# Mutating a nanobody against a GNAT family acetyltransferase

The surface covered by this nanobody centered on a strand with an available backbone edge, flanked by helices and loops bearing aromatic and charged side chains. It belonged to a GNAT family acetyltransferase from Actinomycetes.

Target sequence: MTKYTLRPLEAADQPKIAQLLTESWGSPRVVIGHGRVMDAAALPGLVASQDGEIVGLLTYYVDGKTAELVTLNAYVAEGGIGTAMLEAMKSIVKELGCERIILMTTNDNTDAIRFYQRRGFHMRELRAGAIEAARAMKPEIPLTGKHGIPIRDELEFELLL

Starting nanobody: QVQLQESGGGLVQAGGSLRLSCAASGNVSSANSAGWYRQAPGKERELVASIYGASLKYYADSVKGRFTISRDNAKNTVYLQMNSLKPEDTAVYYCAAAQAYGPIWIVGNEEYYEYWGQGTQVTVSS

The predicted pose of the binder on its target:
């Protein structure tokens, strides 16, 4: 039996989601496709809940036939939370008429690069230097990221539905 | 970039308590996920407890109710309070940390953690 349940985001979750996003992004505001800055806590999404606590978070943004995966975080060692939320998102956005999912990550986040490619995403674009430019809008973005790698570049991945 | 130093290990009687500390140095503001692993002789390293940010905590079933992970951000230190110790808790305990940044972070895979301490021995006598 799994130790968690999946459910849609609810308005009551927003204060906790803002806290969690600040720990991940330095702020609850995110940049989505085409450079738009949005409050990620206001996006639709899913939570994984365990013992009344949010232990996983997925948020997305739908634009026409494209869904952008904005946040996918698993905060505890319960296996498969990330995959389960991703599979649920696929079903939801396919039902909404989407034909693809896109996402962005940074050049240093090699764990995310591995995770998404193993789940059928393929690399669509490298935007060299984009994170350096984005730091003007979000100065809380650290200079050095995972594995001691300078954070410089944005990578876009795509999954066809 | 982040260096981790464990302390607080030692020899203790069964039923006793120890508090492990993991002091972080370097660019510590980038490491928002931490955990304690342990490895007994001849066994695989296993996750004992993890913490994300200030308050999201996970415990292995074998230690739940006896161990408490906590974090003091002002001291850049993560703690593991170990109570009601048993001989089977005997192991080298390792502190590990990662930056949970961007669209994906998954706890429980050792390869996820990018910084590791040298380990501290905990021995629980019967």
């Amino acid at each position: 039996m799994t130790k968690y349940t999946l459910r849609p985001l609810e308005a009551a979750d927003q204060p906790k989601i803002a806290q969690l996003l600040t720990e991940s992004w330095g702020s609850p505001r995110v940049v989505i496709g085409h450079g738009r800055v949005m409050d990620a806590a206001a996006l639709p999404g899913l939570v994984a809940s365990q013992d009344g606590e949010i232990v996983g978070l997925l948020t997305y943004y739908v634009d026409g036939k494209t869904a952008e995966l904005v946040t996918l975080n698993a905060y505890v060692a319960e296996g498969g939370i990330g995959t389960a939320m991703l599979e649920a998102m696929k079903s939801i956005v396919k039902e909404l008429g989407c034909e693809r999912i896109i996402l962005m990550t940074t050049n240093d986040n090699t764990d995310a690069i591995r995770f998404y490619q193993r789940r059928g995403f393929h690399m669509r674009e490298l935007r060299a230097g984009a994170i350096e430019a984005a730091r003007a809008m979000k100065p809380e973005i650290p200079l050095t990221g995972k594995h001691g790698i300078p954070i410089r570049d944005e990578l876009e991945f795509e999954l066809l539905l | 970039q982040v260096q981790l130093q464990e302390s607080g290990g030692g020899l203790v009687q069964a039923g006793g308590s120890l508090r492990l500390s993991c002091a972080a140095s370097g660019n510590v503001s980038s490491a928002n996920s931490a955990g304690w692993y342990r490895q007994a002789p001849g066994k695989e390293r296993e996750l004992v407890a993890s913490i994300y940010g200030a308050s999201l905590k996970y415990y292995a079933d074998s230690v739940k109710g006896r161990f408490t992970i906590s974090r003091d951000n002002a001291k850049n230190t993560v703690y593991l309070q170990m109570n009601s110790l048993k001989p089977e808790d005997t192991a080298v305990y390792y502190c590990a940390a990662a930056q949970a940044y961007g669209p994906i972070w998954i706890v429980g895979n050792e390869e996820y953690y990018e910084y590791w301490g040298q380990g501290t021995q905990v021995t629980v006598s019967s």

Numbering is sequential along each chain and follows no antibody scheme. All structures, and all verdicts on whether a mutation strengthened, weakened or maintained binding, were computed rather than measured.

In the starting model, the binder's CDR3 made backbone hydrogen bonds with target L72 and A74, and reached both the helix carrying A112, F115 and Y116 and the region around K146. CDR2 lay against target L20, E23, S24 and Y75 through A77. Every mutation below was made in the binder, and each trial was built on and compared with the running best.

Trial 1. G102Y+I104Y put two tyrosines into CDR3. G102 had only grazed target S24, W25 and N73, while I104 had rested against target A112 and Y116. The calculation strongly disfavored the pair, and the starting design stayed. No reliable bound arrangement emerged, so there were no new contacts to read. Two large rings so close together may have crowded the loop, but neither could be blamed individually.

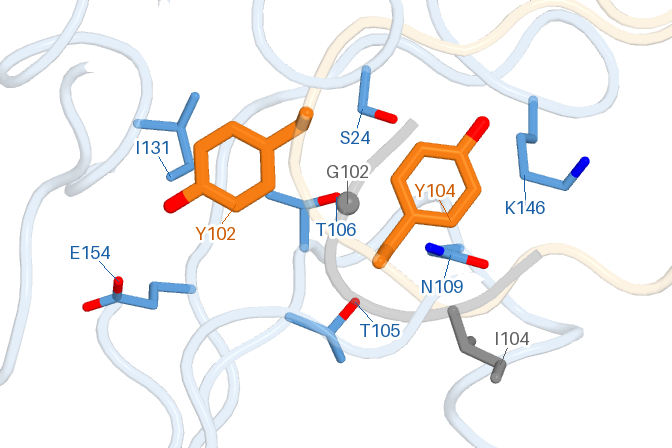
G102Y+I104Y laid onto the earlier design's pose, with old side chains gray, new ones orange and target residues, including S24, N109 and K146, blue. Here and below, any dashes link polar atoms that lie close in one sampled model; the discussion ignores those that don't recur across predictions.

Trial 2. N109S+E111P altered the later part of CDR3, where both original residues had lightly touched target R114, and E111 also target D111. This variant was heavily disfavored and was dropped. The model could not place it on the target with any certainty. Proline restricts the backbone, and this one also removed a negative charge near an arginine, though both explanations remained guesses.

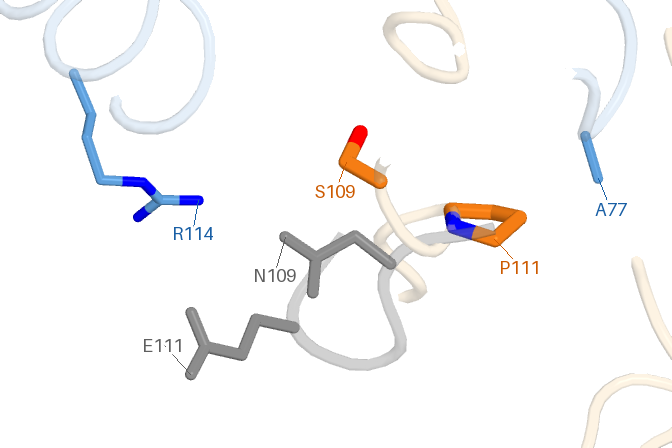
N109S+E111P laid onto the earlier design's pose, with target A77 and R114.

Trial 3. I104F+W105T changed neighboring CDR3 residues. I104 had contacted target A112 and Y116, and W105 had leaned on target Y75 while bonding to A74 through the backbone. Strongly favored by the calculation, this became the running best. F104 reached target L72, D111, A112, F115 and Y116. T105 kept the A74 bond, added backbone bonds to target L72 and N73, and lay against N73, while binder Y52 lost its packing with target E23. The phenyl ring probably filled the space between strand and helix better, and threonine suits an extended backbone, but their contributions were not separated.

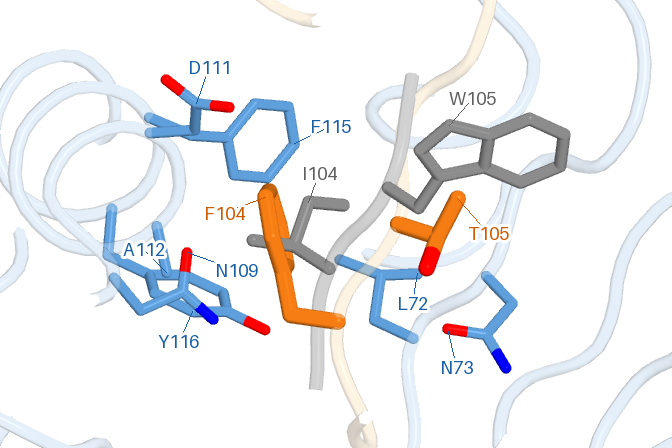
I104F+W105T with target L72, N73, A112, F115 and Y116.

Trial 4. L56V shortened a CDR2 side chain that had sat against target Y75. The calculation was essentially indifferent, so leucine stayed. Valine still reached Y75, and binder S55 gained a hydrogen bond to target K16. The smaller aliphatic group apparently did much the same job.

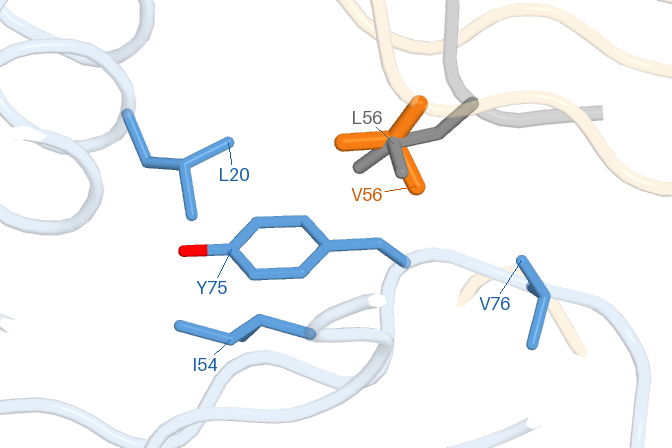
L56V with target L20, I54, Y75 and V76.

Trial 5. G102L added a side chain where the CDR3 glycine had formed a hydrogen bond, backbone to backbone, with target S24. It was disfavored and was not kept. Leucine lost that bond and only brushed target S24, W25 and N73. Glycine's small size or backbone freedom probably allowed a close approach that leucine could not reproduce.

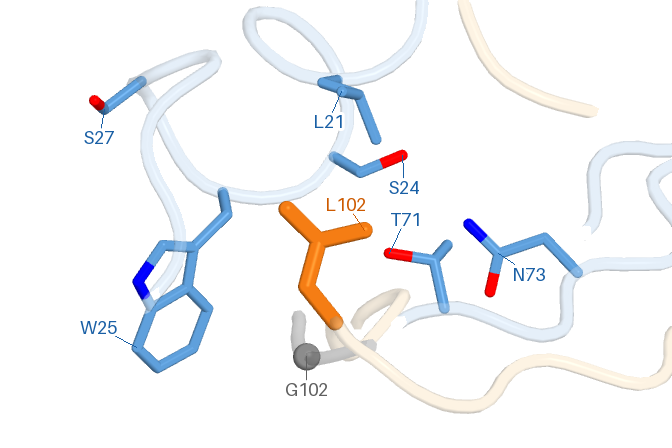
G102L with target S24, W25, T71 and N73.

Trial 6. Y52I+Y58I replaced two CDR2 rings, which had rested on target Y75 and A77 respectively. The calculation disfavored the pair, leaving the running best unchanged. I52 still met Y75, whereas I58 contacted target V76 instead. Binder S55 gained a hydrogen bond to target Q19, and target D51 formed a salt bridge with binder K64 but also came near the like-charged binder D61. Branched side chains may have covered this stretch less well than flat rings.

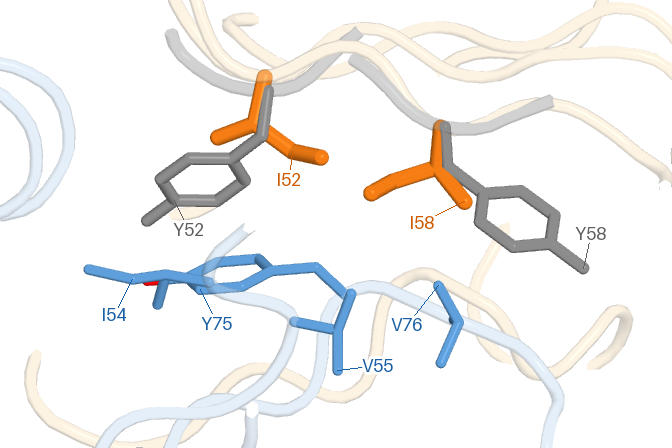
Y52I+Y58I, with the old binder laid onto the new pose, beside target I54, V55, Y75 and V76.

Trial 7. L56I+E111D made one conservative mutation in CDR2 and another in CDR3. L56 had touched target Y75, and E111 had formed a salt bridge with target R114. The pair was favored, and both mutations were carried forward. I56 contacted target L20 as well as Y75, and binder D111 retained the salt bridge. Either the added hydrophobic contact or the shorter, less flexible acid could have helped.

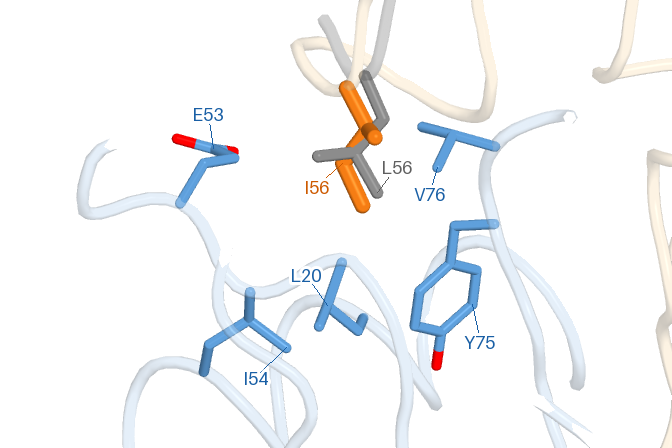
L56I with target L20, I54, Y75 and V76.

Trial 8. G53Y+Y112K involved two residues with only marginal contacts, G53 in CDR2 with target E23, and Y112 in CDR3 with target D111 and K146. It was strongly disfavored by the calculation and discarded. No dependable complex was predicted. A ring might not have fitted at position 53, or the new lysine might have been repelled by target K146, but no contacts were available to settle this.

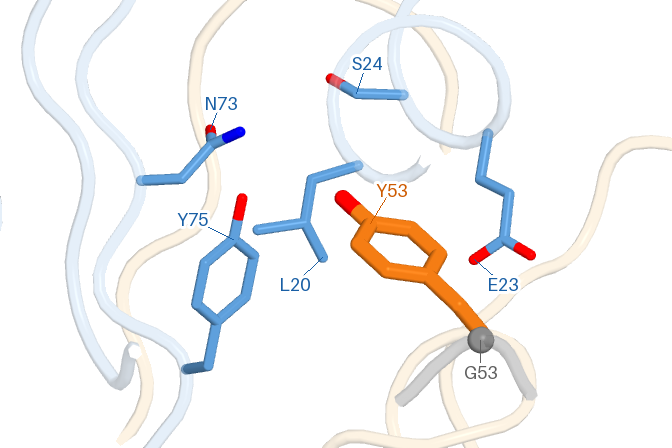
G53Y with target L20, E23, S24 and Y75.

Trial 9. Y52F+Y101F removed two hydroxyl groups. Y52 had lain against target Y75, while Y101 in CDR3 had contacted target W25, K146 and I151 and hydrogen-bonded to target D108. The result was roughly neutral, and both tyrosines stayed. F52 met target S24 and Y75, and F101 met target W25, E140, I141 and P142. Ring packing seemed to matter more here than the hydroxyls, although opposing effects could have canceled.

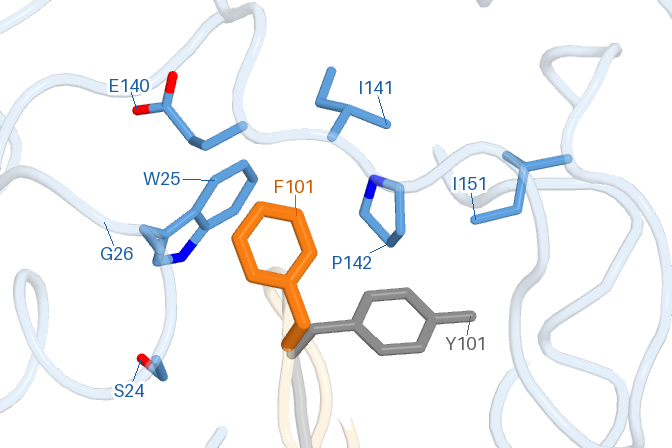
Y101F with target W25, E140, I141, P142 and I151.

Trial 10. G108F placed a ring on a CDR3 glycine that had just skimmed target V76 and A77. The calculation disfavored it by a wide margin, so glycine remained. The phenylalanine made only glancing contact with target A77 and R114. Binder Y58 lost its packing against A77, although binder Y52 gained a hydrogen bond to target S24. The bulk likely disturbed the loop and its neighbors without finding a pocket of its own.

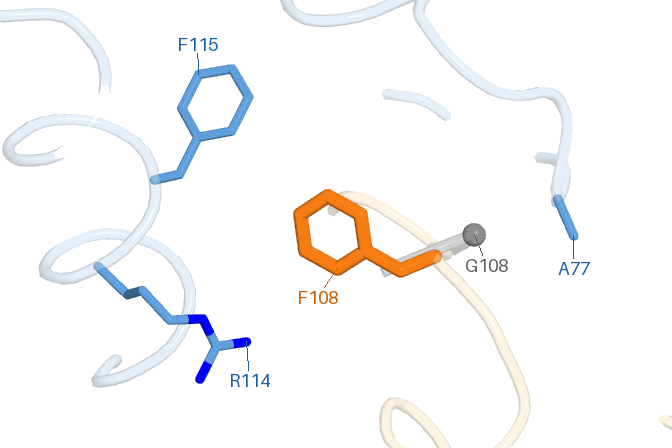
G108F with target A77, R114 and F115.

Trial 11. N109D turned a CDR3 amide, which had been in faint contact with target F115, into an acid of similar shape. The mutation was favored and joined the running best. Binder D109 formed a salt bridge with target R114, while binder I56 lost its packing against target L20. Better charge pairing with the arginine was the likely reason for the gain.

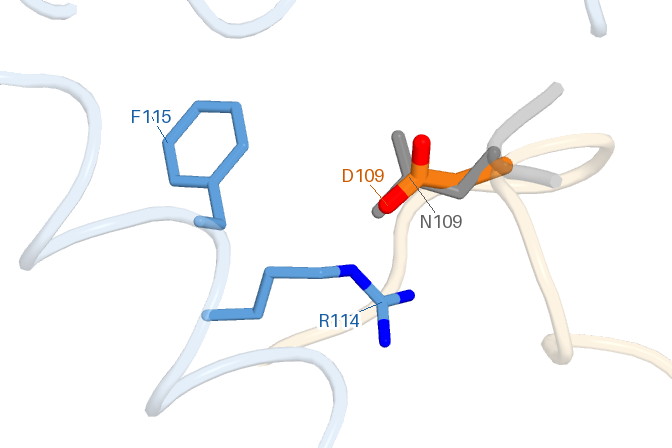
N109D with target R114 and F115.

Trial 12. Y58W+A100T+Y101W enlarged three side chains. Y58 had covered target V76, A77 and E78, A100 had scarcely reached target S24, and Y101 had rested on target P142. The calculation favored the set, making it the new running best. W58 kept V76 and A77 and hydrogen-bonded to E78, T100 bonded to the backbone of target E23, and W101 spread across target S24, W25, I141 and P142. Binder A54 also bonded to E23, and binder Q99 engaged target G145 and K146, but the salt bridge from binder D109 disappeared. Broader rings and added hydrogen bonds plausibly outweighed that loss, though no single mutation could be credited.

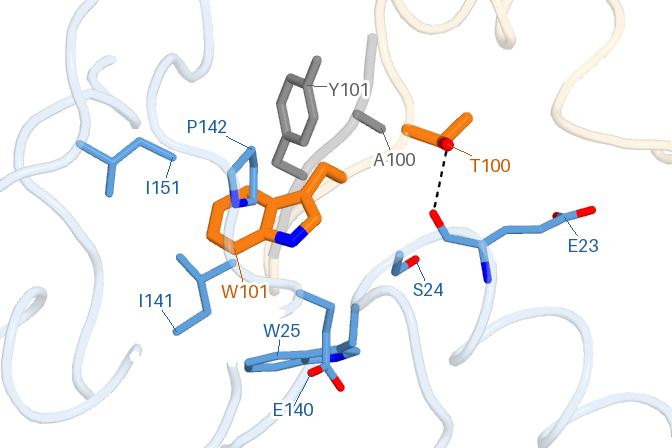
A100T+Y101W with target E23, S24, W25, I141 and P142.

Trial 13. Q99E+W101A+V107Y changed three CDR3 contacts. Q99 had engaged target G145 and K146, and W101 had spanned target S24, W25, I141 and P142. V107 had paired with the backbone of target A74 while touching Y75 and V76. The combination was strongly disfavored and was set aside. The binder shifted on the target, with E99 bonding to target K146 and H147, A101 touching K146, and Y107 hardly reaching A74. Binder T100 and G102 lost their bonds to target E23 and S24, and binder E114 approached the like-charged target D111. Removing one large ring while adding another beside the strand probably unseated the loop.

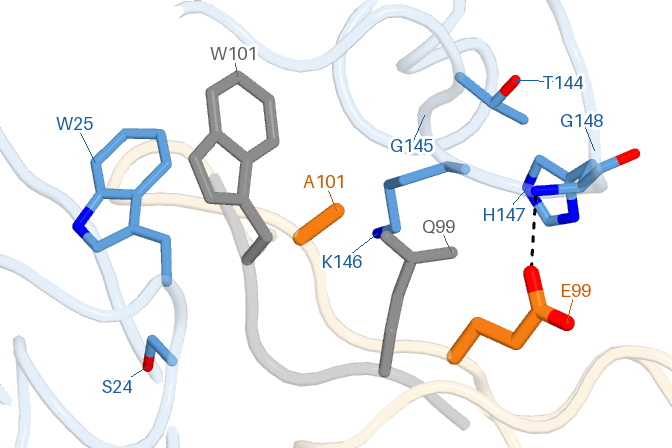
Q99E+W101A with target S24, W25, G145, K146 and H147.

Trial 14. F104A+E110W removed a ring at one CDR3 position and added one at another. F104 had nestled among target L72, D111, A112, F115 and Y116, and the backbone of E110 had bonded to target R114. The calculation heavily disfavored this variant, and neither mutation was kept. A104 merely grazed target V70, T71 and L72, W110 found no stable partner, and binder D111 lost its salt bridge to R114. An emptied pocket was a likely cause, possibly compounded by the disruption near the arginine.

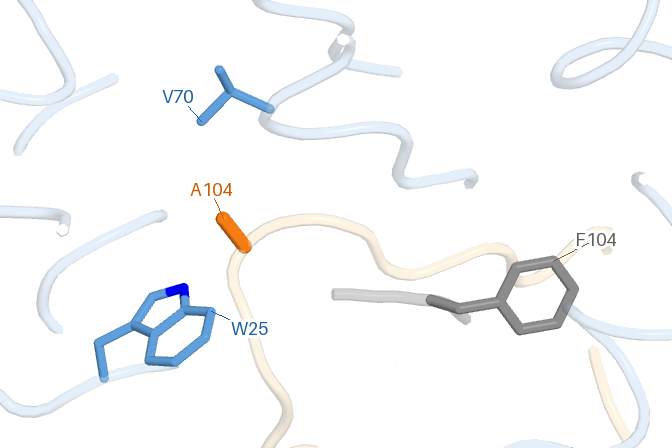
F104A, with the old binder laid onto the new pose, beside target W25 and V70.

Trial 15. Y52N+G102Y altered two residues that had hydrogen-bonded to target S24, G102 through its backbone and Y52 while also leaning on target Y75. The pair was disfavored, and the running best held. N52 kept only slight contact with target L20, E23 and Y75. Y102 lost the S24 bond but lay against target D108, N109 and K146, bonding to D108 and the K146 backbone. Binder A54, Q99 and W101 each gave up some contact. The tyrosine's new interactions apparently did not repay the losses around target E23, S24 and Y75.

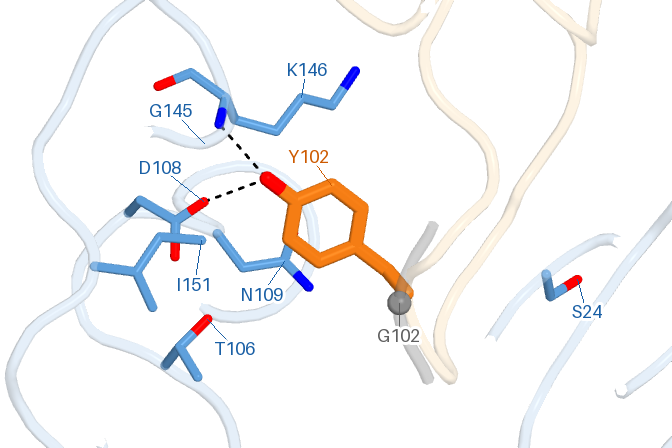
G102Y with target S24, D108, N109 and K146.

Trial 16. F104H+T105I+V107I revised the segment along the target strand. F104 had filled the pocket between target L72 and Y116, T105 had bonded to target L72, N73 and A74, and V107 had engaged target A74, Y75 and V76. The calculation disfavored the set, so it was not adopted. Both isoleucines reproduced their predecessors' contacts. H104 hydrogen-bonded to target M104, N109 and Y116 and touched target T105, but no longer packed against L72, D111, A112 or F115. Binder Y52, W58 and Q99 also lost contacts. This suggested that polar bonds were a poor exchange for burying a phenyl ring, although the isoleucines may have contributed.

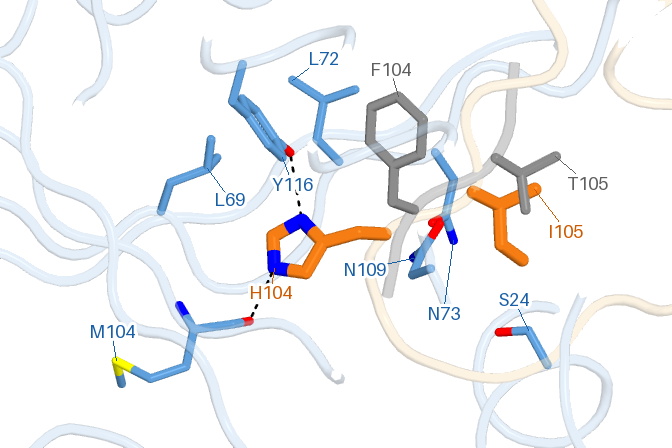
F104H+T105I with target L72, N73, M104, N109 and Y116.

The overall best was the design from trial 12, which carried L56I+Y58W+A100T+Y101W+I104F+W105T+N109D+E111D. It was strongly favored over the starting nanobody, and its interface was predicted with confidence.

Final nanobody: QVQLQESGGGLVQAGGSLRLSCAASGNVSSANSAGWYRQAPGKERELVASIYGASIKWYADSVKGRFTISRDNAKNTVYLQMNSLKPEDTAVYYCAAAQTWGPFTIVGDEDYYEYWGQGTQVTVSS

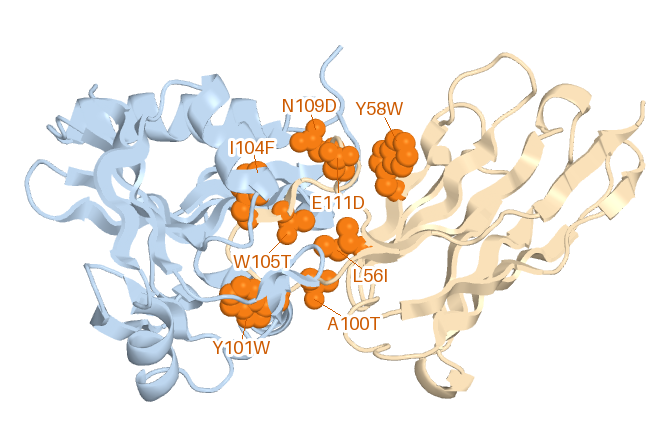
The whole final complex, with the target pale blue, the binder pale orange and the side chains that differ from the start as orange spheres.

For this target, the predictions favored a CDR3 whose backbone paired with target L72 through A74 by way of binder P103, T105 and V107, with phenylalanine at 104 in the pocket beside target A112, F115 and Y116. They also favored an aromatic residue at binder 101 between target W25 and P142, and acids at binder 109 and 111 near target R114. In CDR2, the preferred designs had rings at 52 and 58 over target Y75 through E78 and an aliphatic residue at 56. Many of these preferences came from combined mutations and were therefore inferences.

The clearest thing to avoid was bulk at binder G102 or G108, where single mutations lowered predicted binding. The predictions also went against combinations that put alanine, histidine or tyrosine at 104, removed the rings at 52, 58 or 101, or introduced tyrosine at 53 or 107, proline at 111 or lysine at 112.